Antibody Fv variants against FAD assembly factor SdhE

Target, SdhE from Pseudomonadota: MTNQALIKQIQYKFRRGLRETDILFEKFQANHFNSLTENELEELNQILEKTDQDMLALYIEKQCKNPTELEKKIMNYL

Starting Fv: VH: QVQLQESGAEVMKPGASVKISCKATGYSVSDNYMEWVKQRPGHGLEWIGEIRPYNGRTYYNEKFKGKATFTADTSSNTAYMQLSSLTSEDSAVYYCARLDNERAYWGQGTTLTVSS VL: DIELTQSPATLSVTPGDSVSLSCRASQSIELLLHWYQQKSHESPRLLIKYASELLSGIPSRFSGSGSGTDFTLSINSVETEDFGMYFCQQVDGLPFTFGGGTKLEIK

Structure prediction before any mutation:
């Protein structure tokens, strides 16, 4: 997958069906998205495949036990 | 369970304005965005645009700028679309929808007929 | 705006036939295409997201393929409940746009 194709998918996936996750990723996108490495973009694309309920539990309710460096960056925008 | 209930069918004269409502149940309209779609026989489906009620931001398809205006009222849990300066080309079924990457929720559609 | 062209406009088939519906984009949209079914007097129903990902609860006889500009919805062994309209939607660029639809009807 090209870097541009990956970015386009991520940008569409930032549109969340739950307010809490929608706000979280809007803030993350505004502050960090342009600085991500290709490896971080690949990881982000996979993270955004999670359901909003899984993300609520993991990131907003802080049930992620071993967060990656990218996941830590995401959770900073709570 | 999420449900979107639209207002009933409308018959309007050219030049008038109409306001179509979309009442949400099972969630608060301030909790997410709402999209609007037009469907005419022979023209398929047209995405009109979206509103995010929690911050009031809107995006309109250029084709519908000046025609459609989105609002929301959190006290009644209802989103609205106003169509102005009606012509026969505005005769269509209008859907409110909440389209996320996991599911799609659609209103039942509101039929608008514009005739003299 | 990104245009989506669906063909054929109408497909007349007998239950049990296998069919393919085409959606062609005016520019590359990568995998950012969704497929909807709409039965008479009903709202659209999402079947497939991102060209090939079948939504939960959709029968496995439905499948999607393609990338870039050429996309296909396939129905293996059409059932009577499958008759209706099928639309593709691109979500690569605003405004989002739909194809003109393919009517699947009984022969």

The starting light chain lay along the target's helix from Ala5 to Lys13. The heavy chain met the target's Arg15–Gly17 loop, Asp22, Thr51 and Asp52. Numbering is sequential along each chain, not an antibody scheme. All structures and effects on binding came from a structure prediction model's assessment of the interface, and none was measured. Each variant was built on and compared with the best design so far, called the reference.

Variant 1. Per the model, heavy-chain Tyr54Phe with heavy-chain Glu102Ser probably left affinity about the same. Phe54 lacked the hydroxyl for a hydrogen bond to target Asp22, but packed against that residue and Arg19. Ser102 traded contacts with target Thr51 and Asp52, including an acid-to-acid approach, for a hydrogen bond to Glu49. Gains and losses may have cancelled, and the starting design remained the reference.

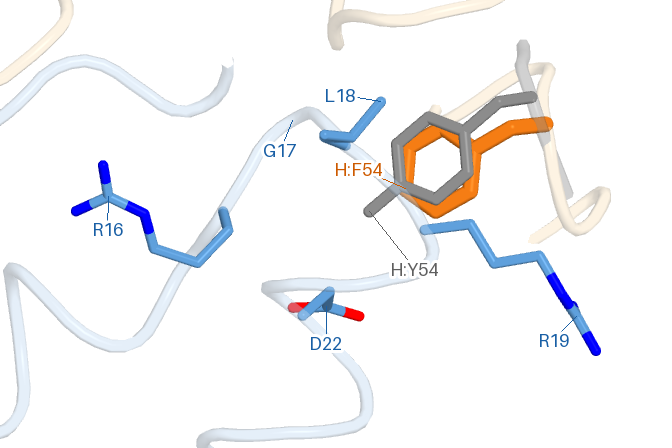
Heavy-chain Tyr54Phe near target Arg19 and Asp22, with the old binder laid onto the new pose (old side chain gray, new orange, target blue). Only one of the repeated predictions is pictured each time, with dashes for its possible hydrogen bonds; the text counts only contacts that most of the models share.

Variant 2. For predicted binding, heavy-chain Tyr54Phe with light-chain His34Asn was detrimental. No reliable pose emerged. His34, in CDR-L1, had only grazed target Tyr12. Since Phe54 had been tolerated before, suspicion fell on Asn34, although Ser102 could have masked a cost in variant 1.

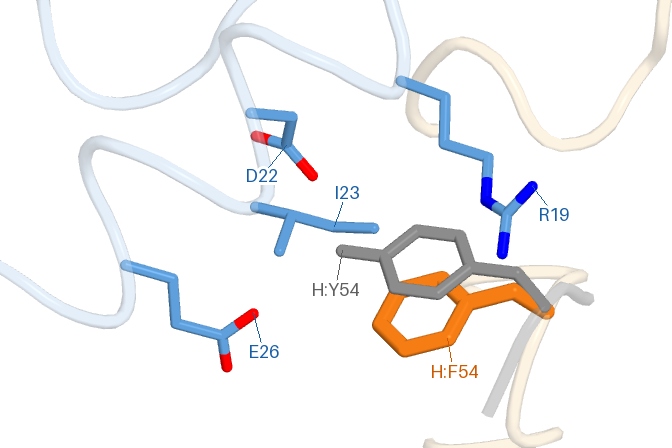
Heavy-chain Tyr54Phe, laid onto the reference pose, near target Arg19 and Asp22.

Variant 3. Heavy-chain Tyr54Arg with light-chain Val91Thr was evaluated, and the prediction was unfavorable. The model could not place the Fv with confidence. Arginine might have paired with target Asp22, but would also have brought positive charge near Arg19. Threonine added a polar group where Val91 had packed against target Tyr12.

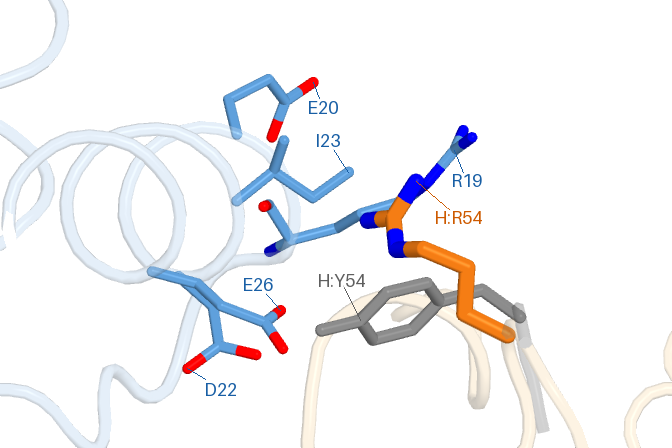
Heavy-chain Tyr54Arg, laid onto the reference pose, near target Arg19, Glu20 and Asp22.

Variant 4. A note on heavy-chain Tyr33His with heavy-chain Tyr54Lys: the pair weakened predicted affinity. Tyr33, in CDR-H1, had rested against target Arg15 and Arg16, while Tyr54 had bonded to Asp22. Losing both large rings may have left that region poorly covered, but there was no dependable pose to check.

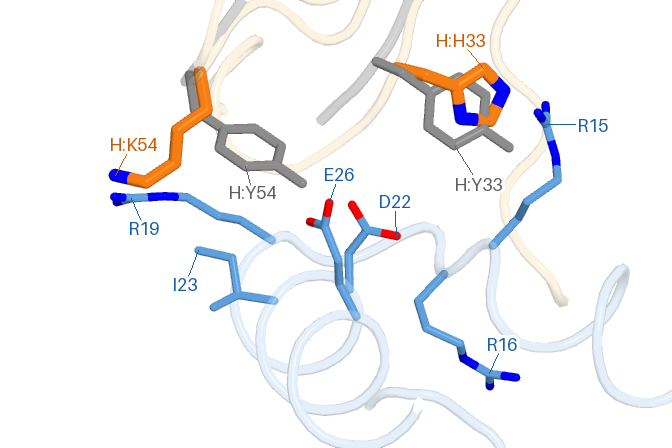
Heavy-chain Tyr33His and Tyr54Lys, laid onto the reference pose, near target Arg15, Arg16 and Asp22.

Variant 5. Next came heavy-chain Tyr33Trp with light-chain Tyr50Asn, which hurt modelled binding. The pose was uncertain. Tryptophan may have crowded target Arg15 and Arg16, or the small asparagine may have failed to replace the CDR-L2 ring against target Tyr12 and Lys13.

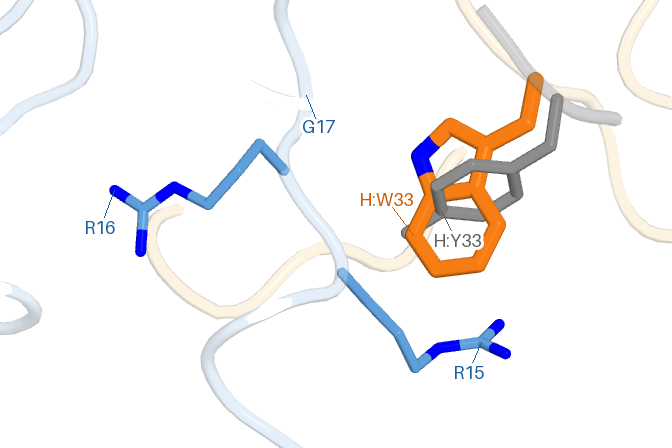
Heavy-chain Tyr33Trp near target Arg15, Arg16 and Gly17.

Variant 6. Per the model, heavy-chain Asn32His with heavy-chain Asn101His probably boosted affinity greatly. Asn32 had simply packed against target Gly17, whereas His32 formed a backbone-to-backbone hydrogen bond with it. In CDR-H3, Asn101 had only brushed target Lys13, Arg16 and Leu48. His101 packed against Lys13, Arg16 and Glu49, and hydrogen-bonded to Arg16 and the Leu48 backbone. Its ring, able to donate and accept hydrogen bonds, seemed to suit this polar spot.

Heavy-chain Tyr33 and Arg52 also reached target Gly17, and Tyr54 gained a backbone hydrogen bond with target Arg19, although Glu102 left target Thr51. Both swaps were carried forward in the new reference.

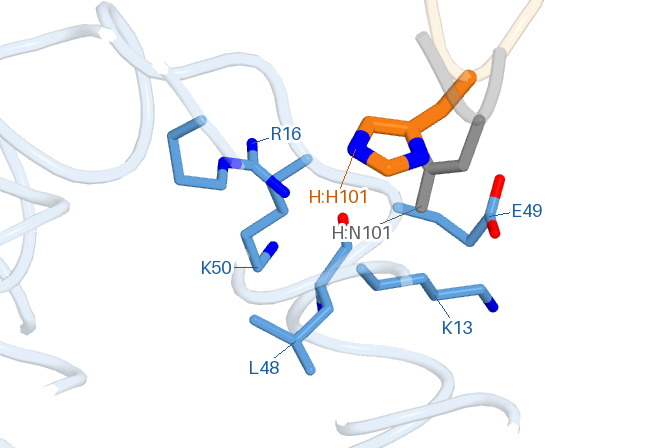
Heavy-chain Asn101His near target Lys13, Arg16, Leu48 and Glu49, with the old binder laid onto the new pose.

Variant 7. For predicted binding, heavy-chain Tyr54Arg with light-chain Pro95Thr was strongly detrimental. No trustworthy pose was found. Tyr54 had by now covered target Gly17, Leu18, Arg19 and Asp22, which a flexible, charged side chain might not match. Pro95 had no stable target contact but may have shaped CDR-L3.

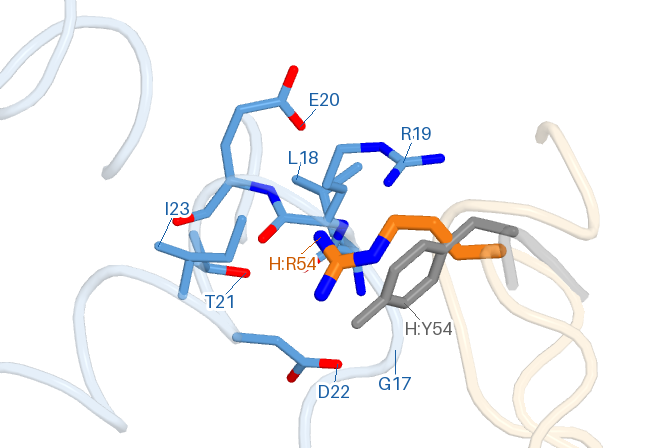
Heavy-chain Tyr54Arg, laid onto the reference pose, near target Gly17, Leu18, Arg19 and Asp22.

Variant 8. Light-chain Leu31Phe with light-chain Phe96Val was assessed, and the computed verdict was unfavorable. Position 31 shifted from target Met1 to Ala5. Val96 lost the packing that Phe96 had made against target Tyr12 and Arg15, plausibly because it was too short. The backbone bond between heavy-chain Tyr54 and target Arg19 also disappeared.

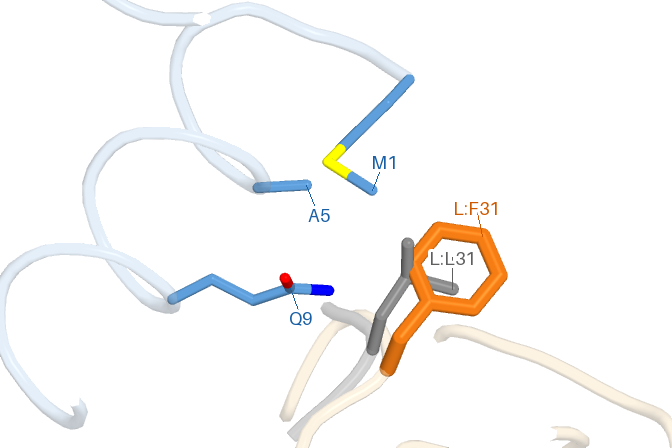
Light-chain Leu31Phe near target Met1, Ala5 and Gln9.

Variant 9. As for heavy-chain Tyr33Glu with light-chain Ser28Thr, predicted affinity fell sharply. Glu33 formed a salt bridge with target Arg15 but gave up the ring's packing across Arg15, Arg16 and Gly17. Heavy-chain His101 gained a bond to the target Lys13 backbone while leaving Glu49, and Tyr54 lost its backbone bond. Position 28 only skimmed target Lys8 either way, so the missing ring was the likelier cause.

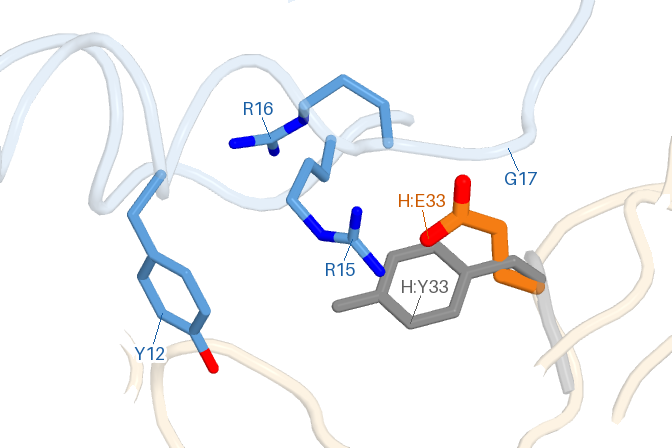
Heavy-chain Tyr33Glu near target Arg15, Arg16 and Gly17.

Variant 10. Heavy-chain His101Tyr came with light-chain Leu31Ser, and together they hurt modelled binding. Tyr101 still packed against target Arg16 and Glu49, but lost Lys13 and the hydrogen bonds to Arg16 and Leu48, suggesting that a ring alone was not enough. Ser31 no longer reached target Met1, and heavy-chain Tyr54 again lost its backbone bond.

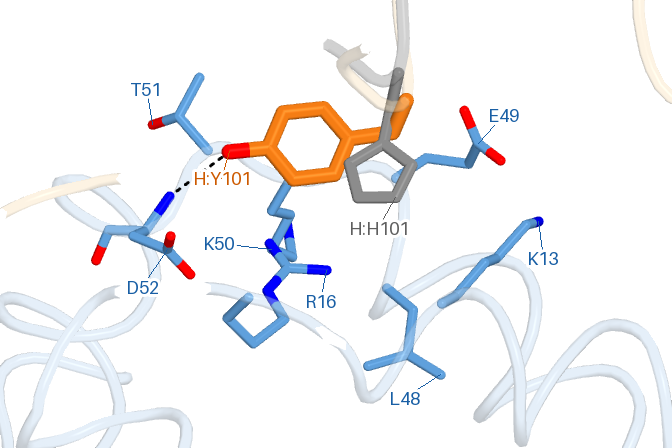
Heavy-chain His101Tyr near target Lys13, Arg16, Leu48 and Glu49.

Variant 11. Per the model, light-chain Glu30Asp with light-chain Tyr50Asn probably lowered affinity greatly. The Fv had no convincing placement. Glu30 had lain against target Gln4, Ala5 and Lys8, and Tyr50 against Gln9, Tyr12 and Lys13. Both swaps shortened side chains facing this helix, which may have loosened the fit.

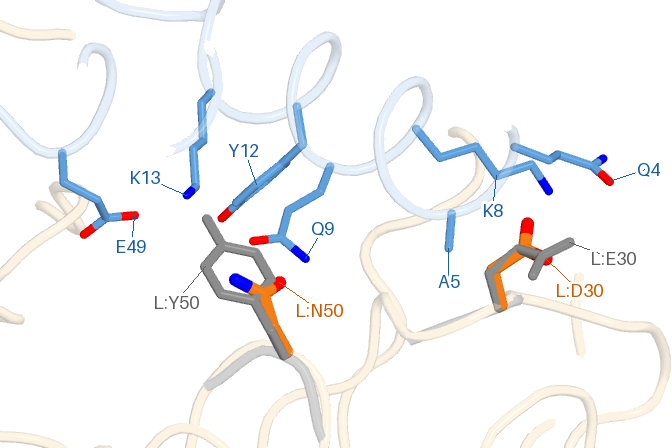
Light-chain Glu30Asp and Tyr50Asn, laid onto the reference pose, near target Ala5, Lys8, Tyr12 and Lys13.

Variant 12. For predicted binding, heavy-chain Arg52Asn with light-chain Val91Thr was very detrimental. The pose was unresolved. Arg52, in CDR-H2, had sat near the like-charged target Arg15, but had also packed against Gly17 and formed a salt bridge with Asp22, which neutral asparagine could not supply. Thr91 again put a hydroxyl at a position facing target Tyr12, so either swap could have been responsible.

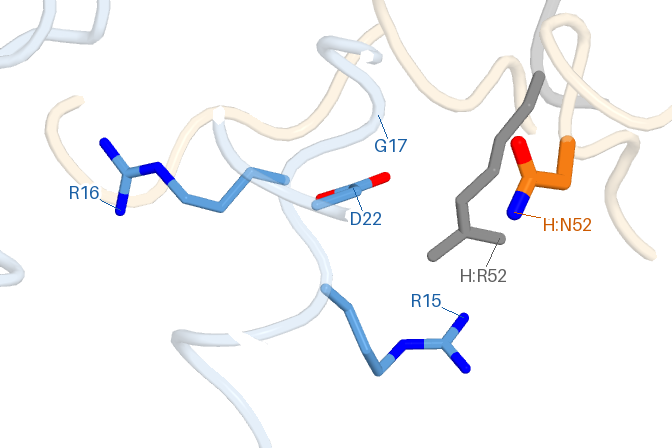
Heavy-chain Arg52Asn near target Arg15, Gly17 and Asp22.

Variant 13. Heavy-chain Tyr54Met with light-chain Tyr50Trp was evaluated, and the prediction was highly unfavorable. Trp50 kept the packing against target Gln9, Tyr12 and Lys13. Met54 retained only packing on target Arg19, without the hydrogen bonds, and heavy-chain Tyr33 and Arg52 left target Gly17. New contacts, including a salt bridge from heavy-chain Glu35 to target Arg15, did not compensate. The losses pointed toward Met54, though neither swap was tried alone.

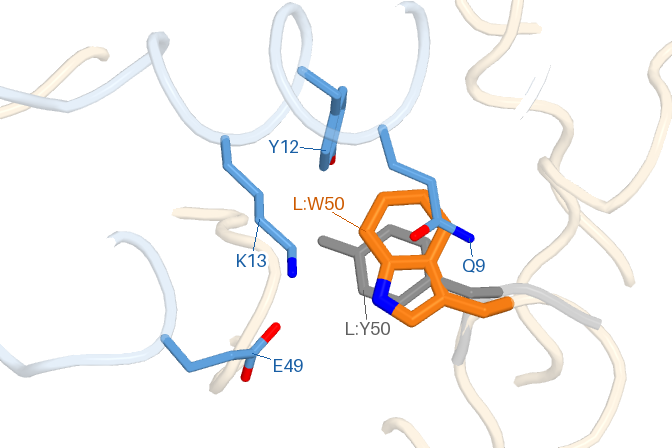
Light-chain Tyr50Trp near target Gln9, Tyr12 and Lys13.

Variant 14. A note on heavy-chain His32Asn with heavy-chain Arg103Gly: they weakened predicted affinity. Restoring Asn32 reduced the backbone bond with target Gly17 to a glancing contact. Heavy-chain Tyr33 and Arg52 lost Gly17 too, and Tyr54 lost its backbone bond. This suggested that His32 helped seat the Fv on the loop. Position 103 had no lasting target contact either way, but glycine could have loosened CDR-H3.

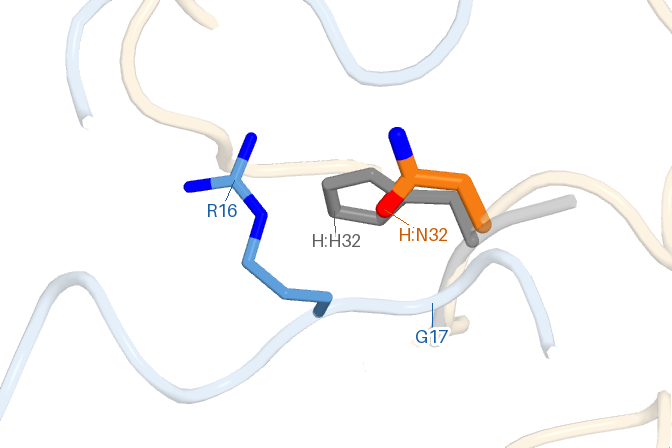
Heavy-chain His32Asn near target Arg16 and Gly17.

Variant 15. Next came heavy-chain Arg52Thr with heavy-chain Tyr54Gln, which badly hurt modelled binding. No credible pose was obtained. The swaps removed the charge that had paired with target Asp22 and the ring that had bonded to it and covered Gly17 to Arg19, probably leaving CDR-H2 little to hold.

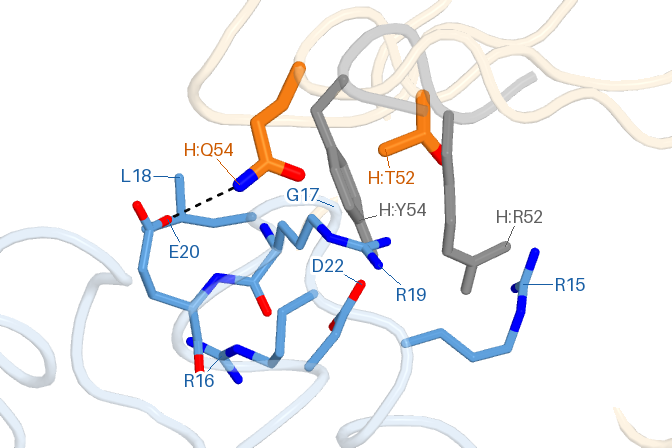
Heavy-chain Tyr54Gln and Arg52Thr near target Gly17, Leu18, Arg19 and Asp22.

Variant 16. Per the model, heavy-chain Asn55Asp with heavy-chain Glu102Leu probably boosted affinity. Glu102 had no stable target contact in the reference, whereas Leu102 packed against target Glu49 and Thr51. An uncharged side chain plausibly suited this acidic stretch better. Heavy-chain Arg52 no longer sat close to target Arg15, and His101 lost its packing on target Arg16 but kept the hydrogen bond. Position 55 made no steady contact before or after, so contacts did not explain any part it played. Both swaps were kept.

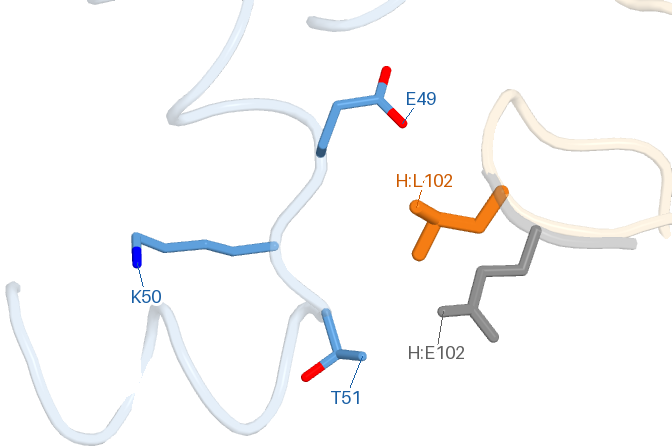
Heavy-chain Glu102Leu near target Glu49, Lys50 and Thr51.

Variant 16 was the best design overall, with a confidently modelled interface and much better predicted binding than the start. It carried heavy-chain Asn32His, Asn55Asp, Asn101His and Glu102Leu, with the light chain unchanged.

Final Fv: VH: QVQLQESGAEVMKPGASVKISCKATGYSVSDHYMEWVKQRPGHGLEWIGEIRPYDGRTYYNEKFKGKATFTADTSSNTAYMQLSSLTSEDSAVYYCARLDHLRAYWGQGTTLTVSS VL: DIELTQSPATLSVTPGDSVSLSCRASQSIELLLHWYQQKSHESPRLLIKYASELLSGIPSRFSGSGSGTDFTLSINSVETEDFGMYFCQQVDGLPFTFGGGTKLEIK

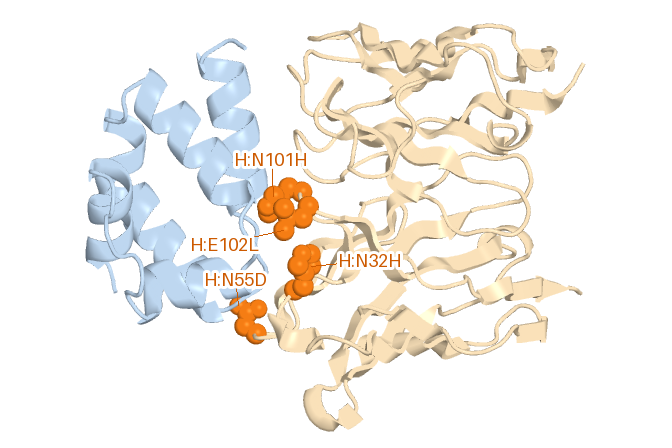
The final complex, with the target pale blue, the binder pale orange and side chains that differ from the start as orange spheres.

Because swaps came in pairs, the preferences of single positions remained inferences. Around the target's Arg15–Asp22 stretch, the predictions favored heavy-chain histidine at 32, tyrosine at 33 and an aromatic ring at 54, with Glu50 pairing with target Arg15 and Arg52 with target Asp22. Toward target Leu48–Thr51, they favored heavy-chain histidine at 101 for hydrogen bonding and leucine at 102 for packing.

Along the target's first helix, the favored design kept light-chain Tyr50, Val91 and Phe96 as aromatic or nonpolar cover for target Tyr12, with Glu30, Leu31 and Leu32 packing nearer the N-terminus. Light-chain Asp92 and Lys49 paired with target Lys8 and Glu49, respectively, though neither was varied. The predictions argued against shrinking the helix-facing side chains, removing the charge at heavy-chain 52, or trading the rings at heavy-chain 33 and 54 for charged or flexible side chains, even where a new salt bridge was on offer.